The target was the addiction module toxin RelE from Bacteroidota.

Target sequence: MSYSLRTIPSFDRDAKRLAKRYRSLRDDLSRLARELQQDPLQGTDLGGGIRKIRLSIASKQSGKRSGARVIVHVELLAQPDGGTVCFLALYDKSDRSTISDNAIRQLLIEAGII

Starting nanobody, numbered sequentially along the chain: QLQLVETGGGLVKPGGSLRLSCVVSGFSIALLVMAWVRQAPGKELEWVSSIDGVSGDTYYEDSVKGRFTISTDNAKNTLYLQMSSLKPEDTAVYYCARVGGGDPRGNFDHWGQGTQVTVSS

Folding the sequences together gives this model.
């Protein structure tokens, strides 16, 4: 079963910003996205269909940096072919050690999920 | 499954303009490198332009620089090619394609069915 993938404007902005910081980010995200199409139930389950997934960043090997985290919402659609994965946020742990429940709620509103 | 569907081709006089669209489904273009590739009658495939969905960086073949603009609308998951100052040599079938990795100007691993652009006086 193959899931459809989508993003929201907040995630797109986060990804663009981090791509300037980490040259490998595009390839790292593409790899993770393909994995999630096959198995979307990865990472830490935050409840309500929300997953927090550690993104391995290849350029991290050249520096003293934590991996980035991706917040996704797995949405199962009533279709024979599978559901949808929505990318909500991407952050570097050097900028933010955790993401608040309120911030997640605002992202879900932006995505039209709530 | 990733699917690519082009529209917007047609017949136009030299100096005219057209806007091509490519609707992408199954994957977000915000995570892809997308390209336009064309094939003129009796000729080989020619890369035209690419855009990196993550960074927003754009790339153009020399012969189209200043005349063509590649862009995306992430909300519609759609890739565009705005063509201006069209010339007879721009006549071709235009394909939307995904770049499979590495060089944004090559290694196309998914293709649409193409849309015909004809520039004729």
């Amino acid at each position: 079963m193959s899931y459809s993938l989508r993003t929201i404007p907040s995630f797109d902005r986060d990804a663009k910003r981090l791509a300037k910081r980490y040259r490998s980010l595009r390839d790292d995200l593409s790899r993770l996205a393909r994995e999630l199409q096959q198995d979307p139930l990865q990472g830490t389950d935050l409840g309500g269909g929300i997953r927090k997934i550690r993104l391995s960043i290849a350029s991290k090997q050249s520096g003293k940096r934590s991996g980035a985290r991706v917040i996704v919402h797995v949405e199962l659609l009533a279709q024979p072919d599978g559901g949808t994965v929505c990318f909500l946020a991407l952050y570097d742990k050097s900028d933010r050690s955790t993401i608040s429940d309120n911030a997640i709620r605002q992202l879900l509103i932006e995505a039209g999920i709530i | 499954q990733l699917q690519l569907v082009e529209t917007g081709g047609g017949l136009v006089k030299p100096g005219g303009s057209l806007r091509l669209s490519c609707v992408v489904s199954g994957f977000s273009i915000a995570l892809l490198v997308m390209a336009w590739v064309r094939q003129a009658p009796g000729k080989e495939l020619e890369w035209v332009s690419s855009i990196d969905g993550v960074s927003g960086d754009t790339y153009y073949e020399d012969s189209v620089k200043g005349r063509f603009t590649i862009s995306t609308d992430n909300a519609k998951n759609t890739l565009y090619l705005q063509m201006s100052s069209l010339k007879p040599e721009d006549t071709a079938v235009y394909y939307c394609a995904r770049v499979g990795g590495g060089d944004p100007r090559g290694n196309f691993d998914h293709w649409g069915q193409g849309t015909q652009v004809t520039v004729s006086s």

All structures and outcomes here were computed rather than measured, and may not reflect real binding.

## Mutant 1: L31W

The predicted change in binding for L to W at position 31 was a large decrease. In the starting design, the first reference, this CDR1 leucine nestled against the target's T7, F11, L29 and F87. With tryptophan, the binder could not be placed reliably, which suggested that the rings were too bulky for this mostly hydrophobic pocket.

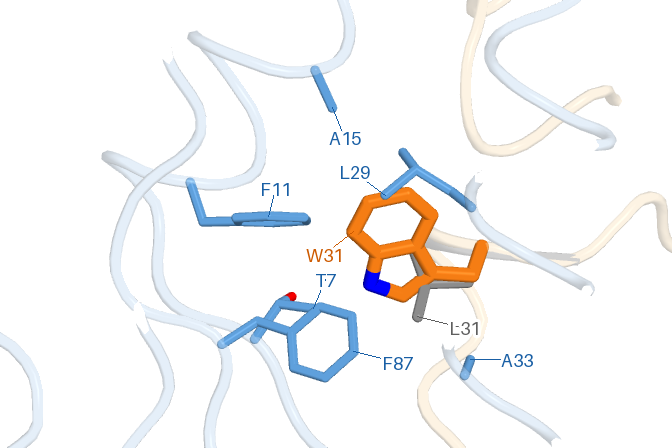
L31W overlaid on the reference pose near target F11, L29 and F87, with the old side chain gray, the new one orange and target residues blue. These views use one predicted model apiece and draw its polar contacts as dashes; the discussion ignores those that don't recur across predictions.

## Mutant 2: D52T

D to T at position 52 was predicted to weaken binding. The CDR2 aspartate had formed a salt bridge with target R26. Neutral threonine could not supply that charge pairing, a likely reason why the mutant's pose was uncertain.

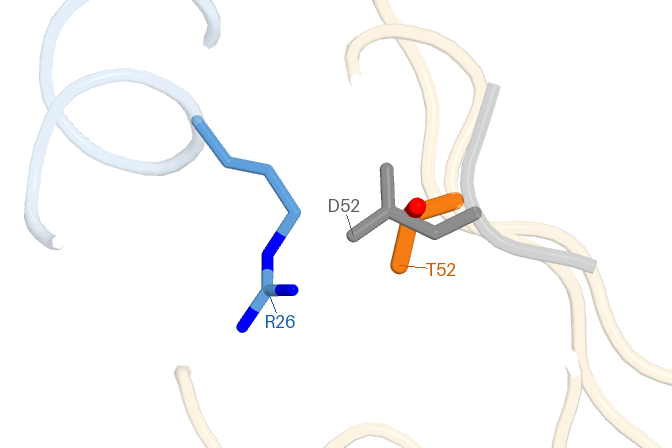
D52T beside target R26.

## Mutant 3: V33M

Computed affinity following V to M at position 33 turned out higher, and this mutant became the reference. Both CDR1 side chains lay against target R26, but the longer, flexible methionine may have fitted the arginine better. The gain came even though binder S28 lost its hydrogen bonds to target L5 and T7.

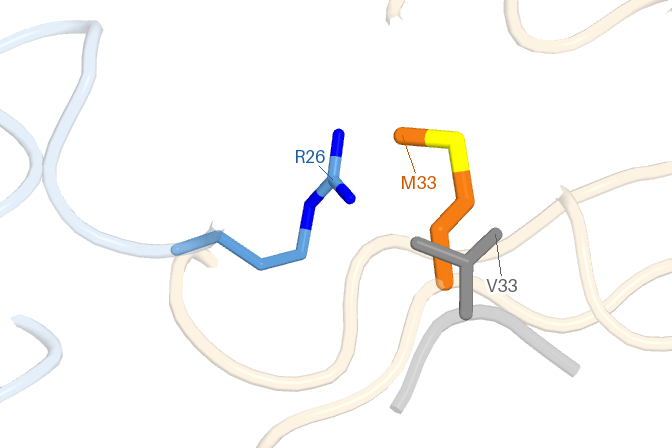
V33M beside target R26.

## Mutant 4: S55W

The mutant with S to W at position 55 was expected to bind far worse. The CDR2 serine had only grazed target K16 and A19, yet tryptophan left no dependable pose. Light contact, it seemed, did not guarantee spare room.

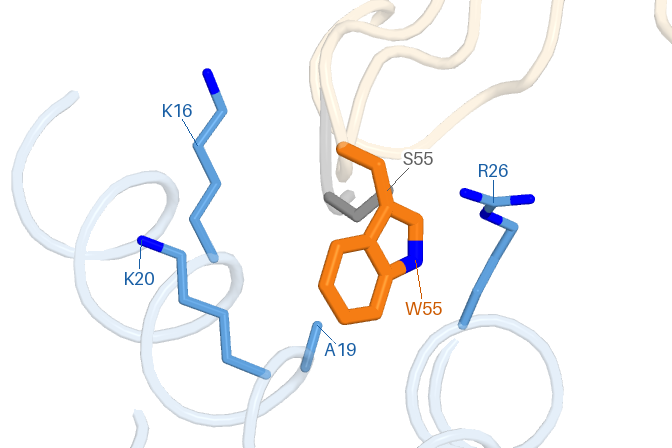
S55W with target K16, A19, K20 and R26.

## Mutant 5: S55T

The model estimated that S to T at position 55 diminished binding. Threonine brushed target K16 and A19 just as serine had, so the contacts did not explain the cost of its extra methyl group.

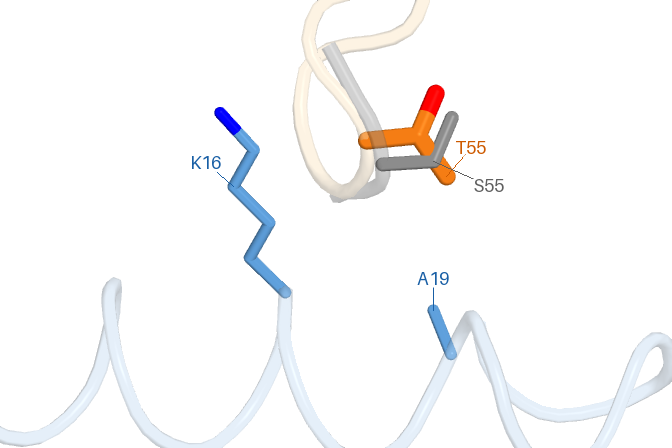
S55T with target K16 and A19.

## Mutant 6: L31N

Carrying L to N at position 31, the nanobody was predicted to be a much weaker binder than the reference. Leucine had rested against target F11, L29 and F87, its backbone hydrogen-bonded to target S30. Asparagine gave no trustworthy placement. It was similar in size, so its polar amide was the likely problem in these greasy surroundings.

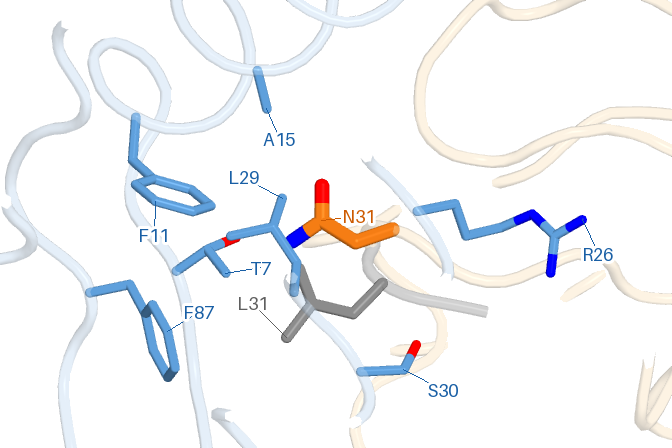
L31N overlaid on the reference pose near target F11, L29, S30 and F87.

## Mutant 7: D52S

For D to S at position 52, the computed effect was a steep drop in binding. The reference's salt bridge to target R26 gave way to an unresolved pose. As with threonine, a hydroxyl appeared to be no substitute for a negative charge.

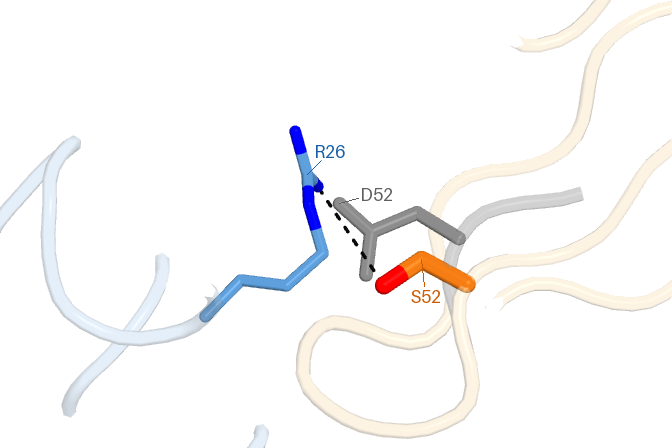
D52S beside target R26.

## Mutant 8: S55F

S to F at position 55 greatly weakened modelled binding. Serine had sat lightly by target K16 and A19, whereas phenylalanine left the binder's position in doubt. All three larger replacements had now lost ground, pointing to limited space.

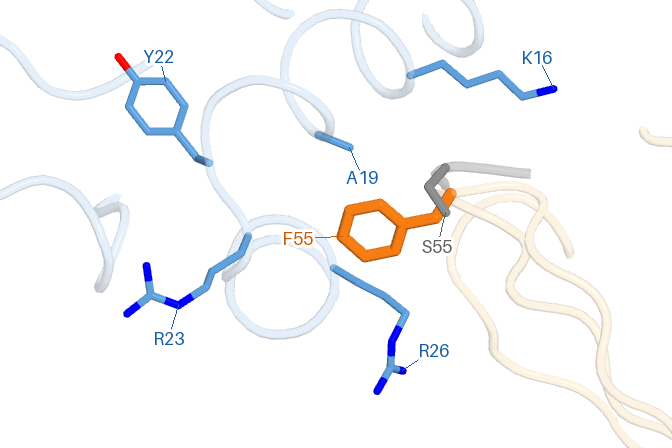
S55F with target K16, A19, Y22, R23 and R26.

## Mutant 9: V54D

Predicted affinity after V to D at position 54 came out far lower. The CDR2 valine had pressed against target A15 and R26, and the mutant had no convincing pose. Despite the nearby arginine, this spot probably needed nonpolar contact, and burying a carboxylate would have meant stripping away its water.

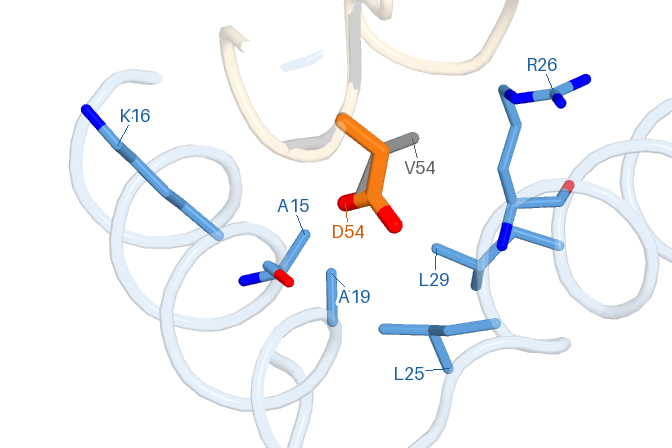
V54D overlaid on the reference pose near target A15, A19, L25 and R26.

## Mutant 10: M33R

The mutant with M to R at position 33 bound much worse in the prediction. Methionine had lain along target R26, but with arginine no reliable complex emerged. Repulsion between the two positive charges was a plausible cause.

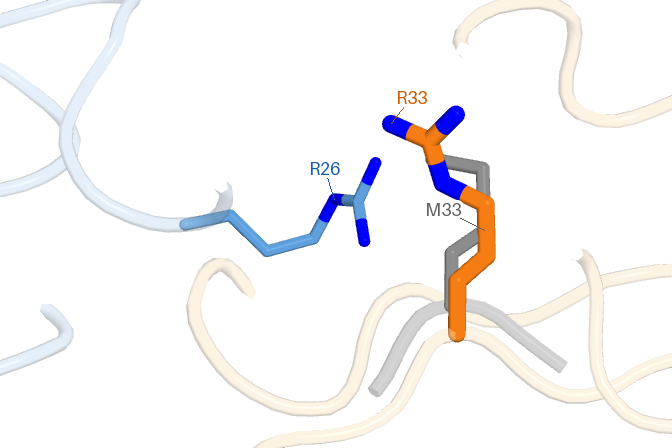
M33R beside target R26.

## Mutant 11: G102N

By the model's estimate, G to N at position 102 boosted binding, and the mutation joined M33 in the reference. The CDR3 glycine had skimmed target R26, and asparagine made only faint contact with R26 and neighboring D27. Elsewhere, binder A30 gained packing against target T7, as did binder L31 against target L5, so the benefit may have come from a subtle reseating.

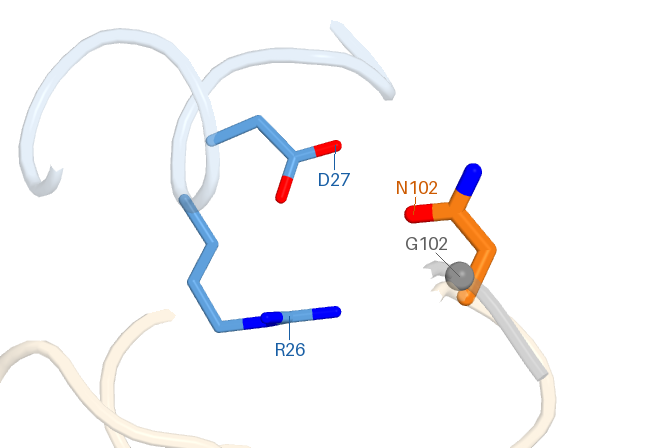
G102N with target R26 and D27.

## Mutant 12: L31K

With L to K at position 31, the binder was expected to be far weaker than the reference. Leucine had contacted target L5, F11, L29 and F87 and kept its backbone hydrogen bond to target S30. The lysine mutant could not be positioned with confidence, consistent with the cost of putting a charge in a hydrophobic pocket.

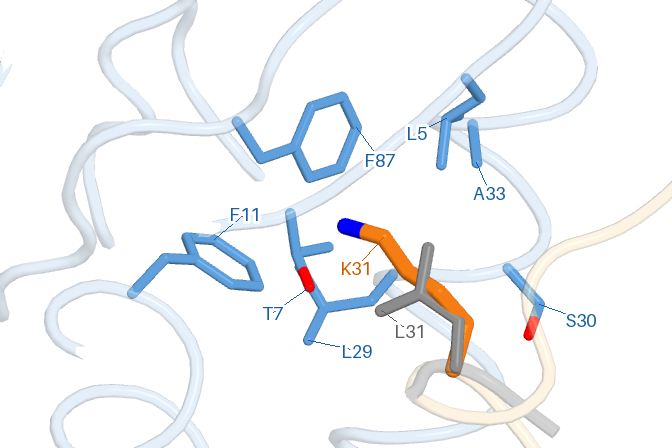
L31K overlaid on the reference pose near target L5, F11, L29 and F87.

## Mutant 13: A30Y

The modelled result of A to Y at position 30 was a large loss of binding. This CDR1 alanine had tucked against target T7. Tyrosine left the pose unsettled, perhaps because its ring could not fit where a methyl group had.

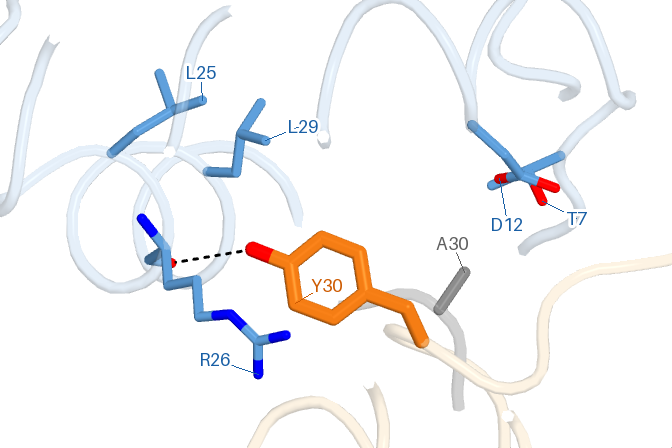
A30Y with target T7, D12, L25, R26 and L29.

## Mutant 14: G26L

G to L at position 26 left predicted binding about the same and was not kept. This CDR1 residue hydrogen-bonded to target Q37 through its backbone, which leucine could do too. Packing against target L5 passed from binder L31 to binder F27, apparently an even trade.

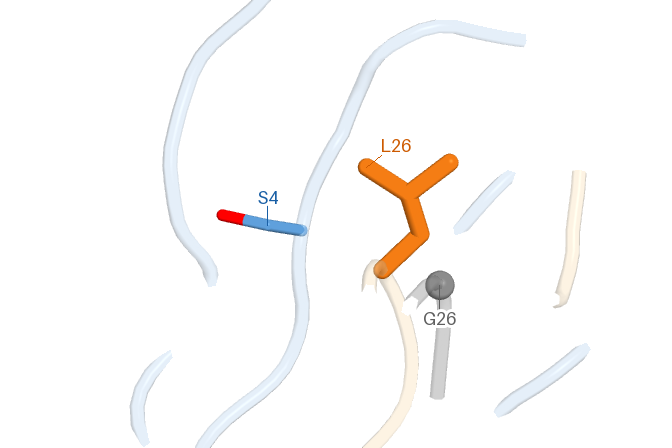
G26L beside target S4.

## Mutant 15: S28P

Modelled affinity following S to P at position 28 proved higher, and the mutation was carried forward with M33 and N102. The CDR1 serine had leaned on target L5, and proline reached both L5 and T7. Binder F27 gained contact with target L5, while binder L31 lost its packing with target L5 and F87.

Proline may have helped by adding nonpolar surface and stiffening the loop. Its inability to donate hydrogen bonds probably cost little, since serine's bonds to the target had already disappeared when M33 arrived.

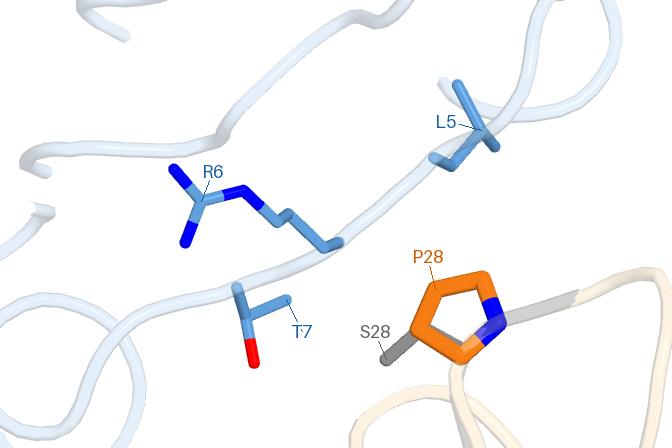
S28P with target L5, R6 and T7.

## Mutant 16: M33Y

The mutant with M to Y at position 33 was predicted to bind about as well as the reference, so methionine stayed. Tyrosine also lay against target R26, and binder D52 gained packing with that arginine. Either large, uncharged side chain seemed able to cover it.

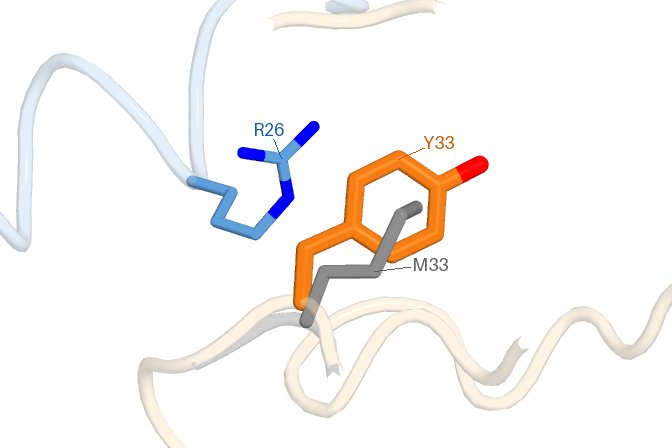
M33Y beside target R26.

## Mutant 17: V54S

The model indicated that V to S at position 54 sharply reduced binding. Serine retained valine's contact with target R26 but lost the one with target A15. Target K20 gained a hydrogen bond from the backbone of binder S55 and a salt bridge with binder D57, yet these apparently could not replace the nonpolar fit.

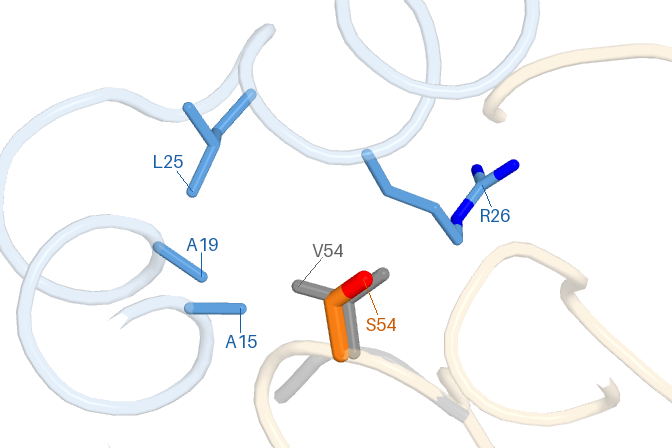
V54S with target A15, A19, L25 and R26.

## Mutant 18: A30Y

Carrying A to Y at position 30, this time alongside P28, the binder was computed to be much weaker than the reference. Alanine now only brushed target T7 and D12, but tyrosine again yielded no credible pose. The proline had seemingly opened no room for a ring.

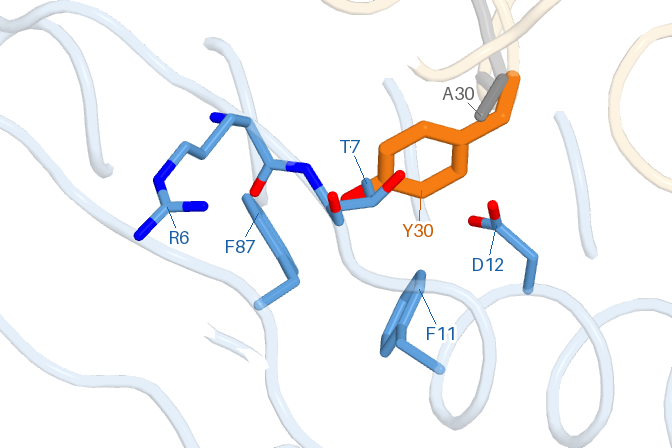
A30Y overlaid on the reference pose near target T7, F11 and D12.

## The final design

The best design combined V to M at position 33, G to N at position 102 and S to P at position 28. It was predicted to bind far better than the start, with a confidently modelled interface.

Final sequence: QLQLVETGGGLVKPGGSLRLSCVVSGFPIALLMMAWVRQAPGKELEWVSSIDGVSGDTYYEDSVKGRFTISTDNAKNTLYLQMSSLKPEDTAVYYCARVGGNDPRGNFDHWGQGTQVTVSS

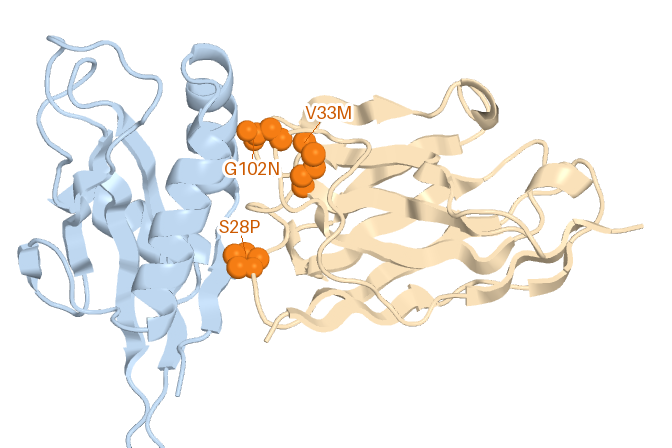
The final complex, with the target pale blue, the binder pale orange and the side chains that differ from the start as orange spheres.

## What the predictions favored

The predictions favored a largely nonpolar CDR1. Binder F27 covered target L5, A33, R34 and Q37, proline at 28 met target L5 and T7, and leucine at 31 sat against target F11 and L29. Hydrogen bonds tied the backbones of binder G26 and L31 to target Q37 and S30, and framework N74 to target D12. Binder F27 and N74 were never varied, nor was R98, whose charge remained close to the like charge of target R34.

Around target R26, the preferred binder residues were a negative aspartate at 52, a large uncharged methionine or tyrosine at 33, and a nonpolar valine at 54 that also reached target A15. Asparagine outperformed glycine at 102, while position 26 accepted glycine or leucine.

The mutations to avoid, by these predictions, were a bulky ring at 30, enlargement of serine at 55, an oversized, polar or charged residue at 31, a positive charge at 33, loss of the charge at 52, and a polar or acidic residue at 54.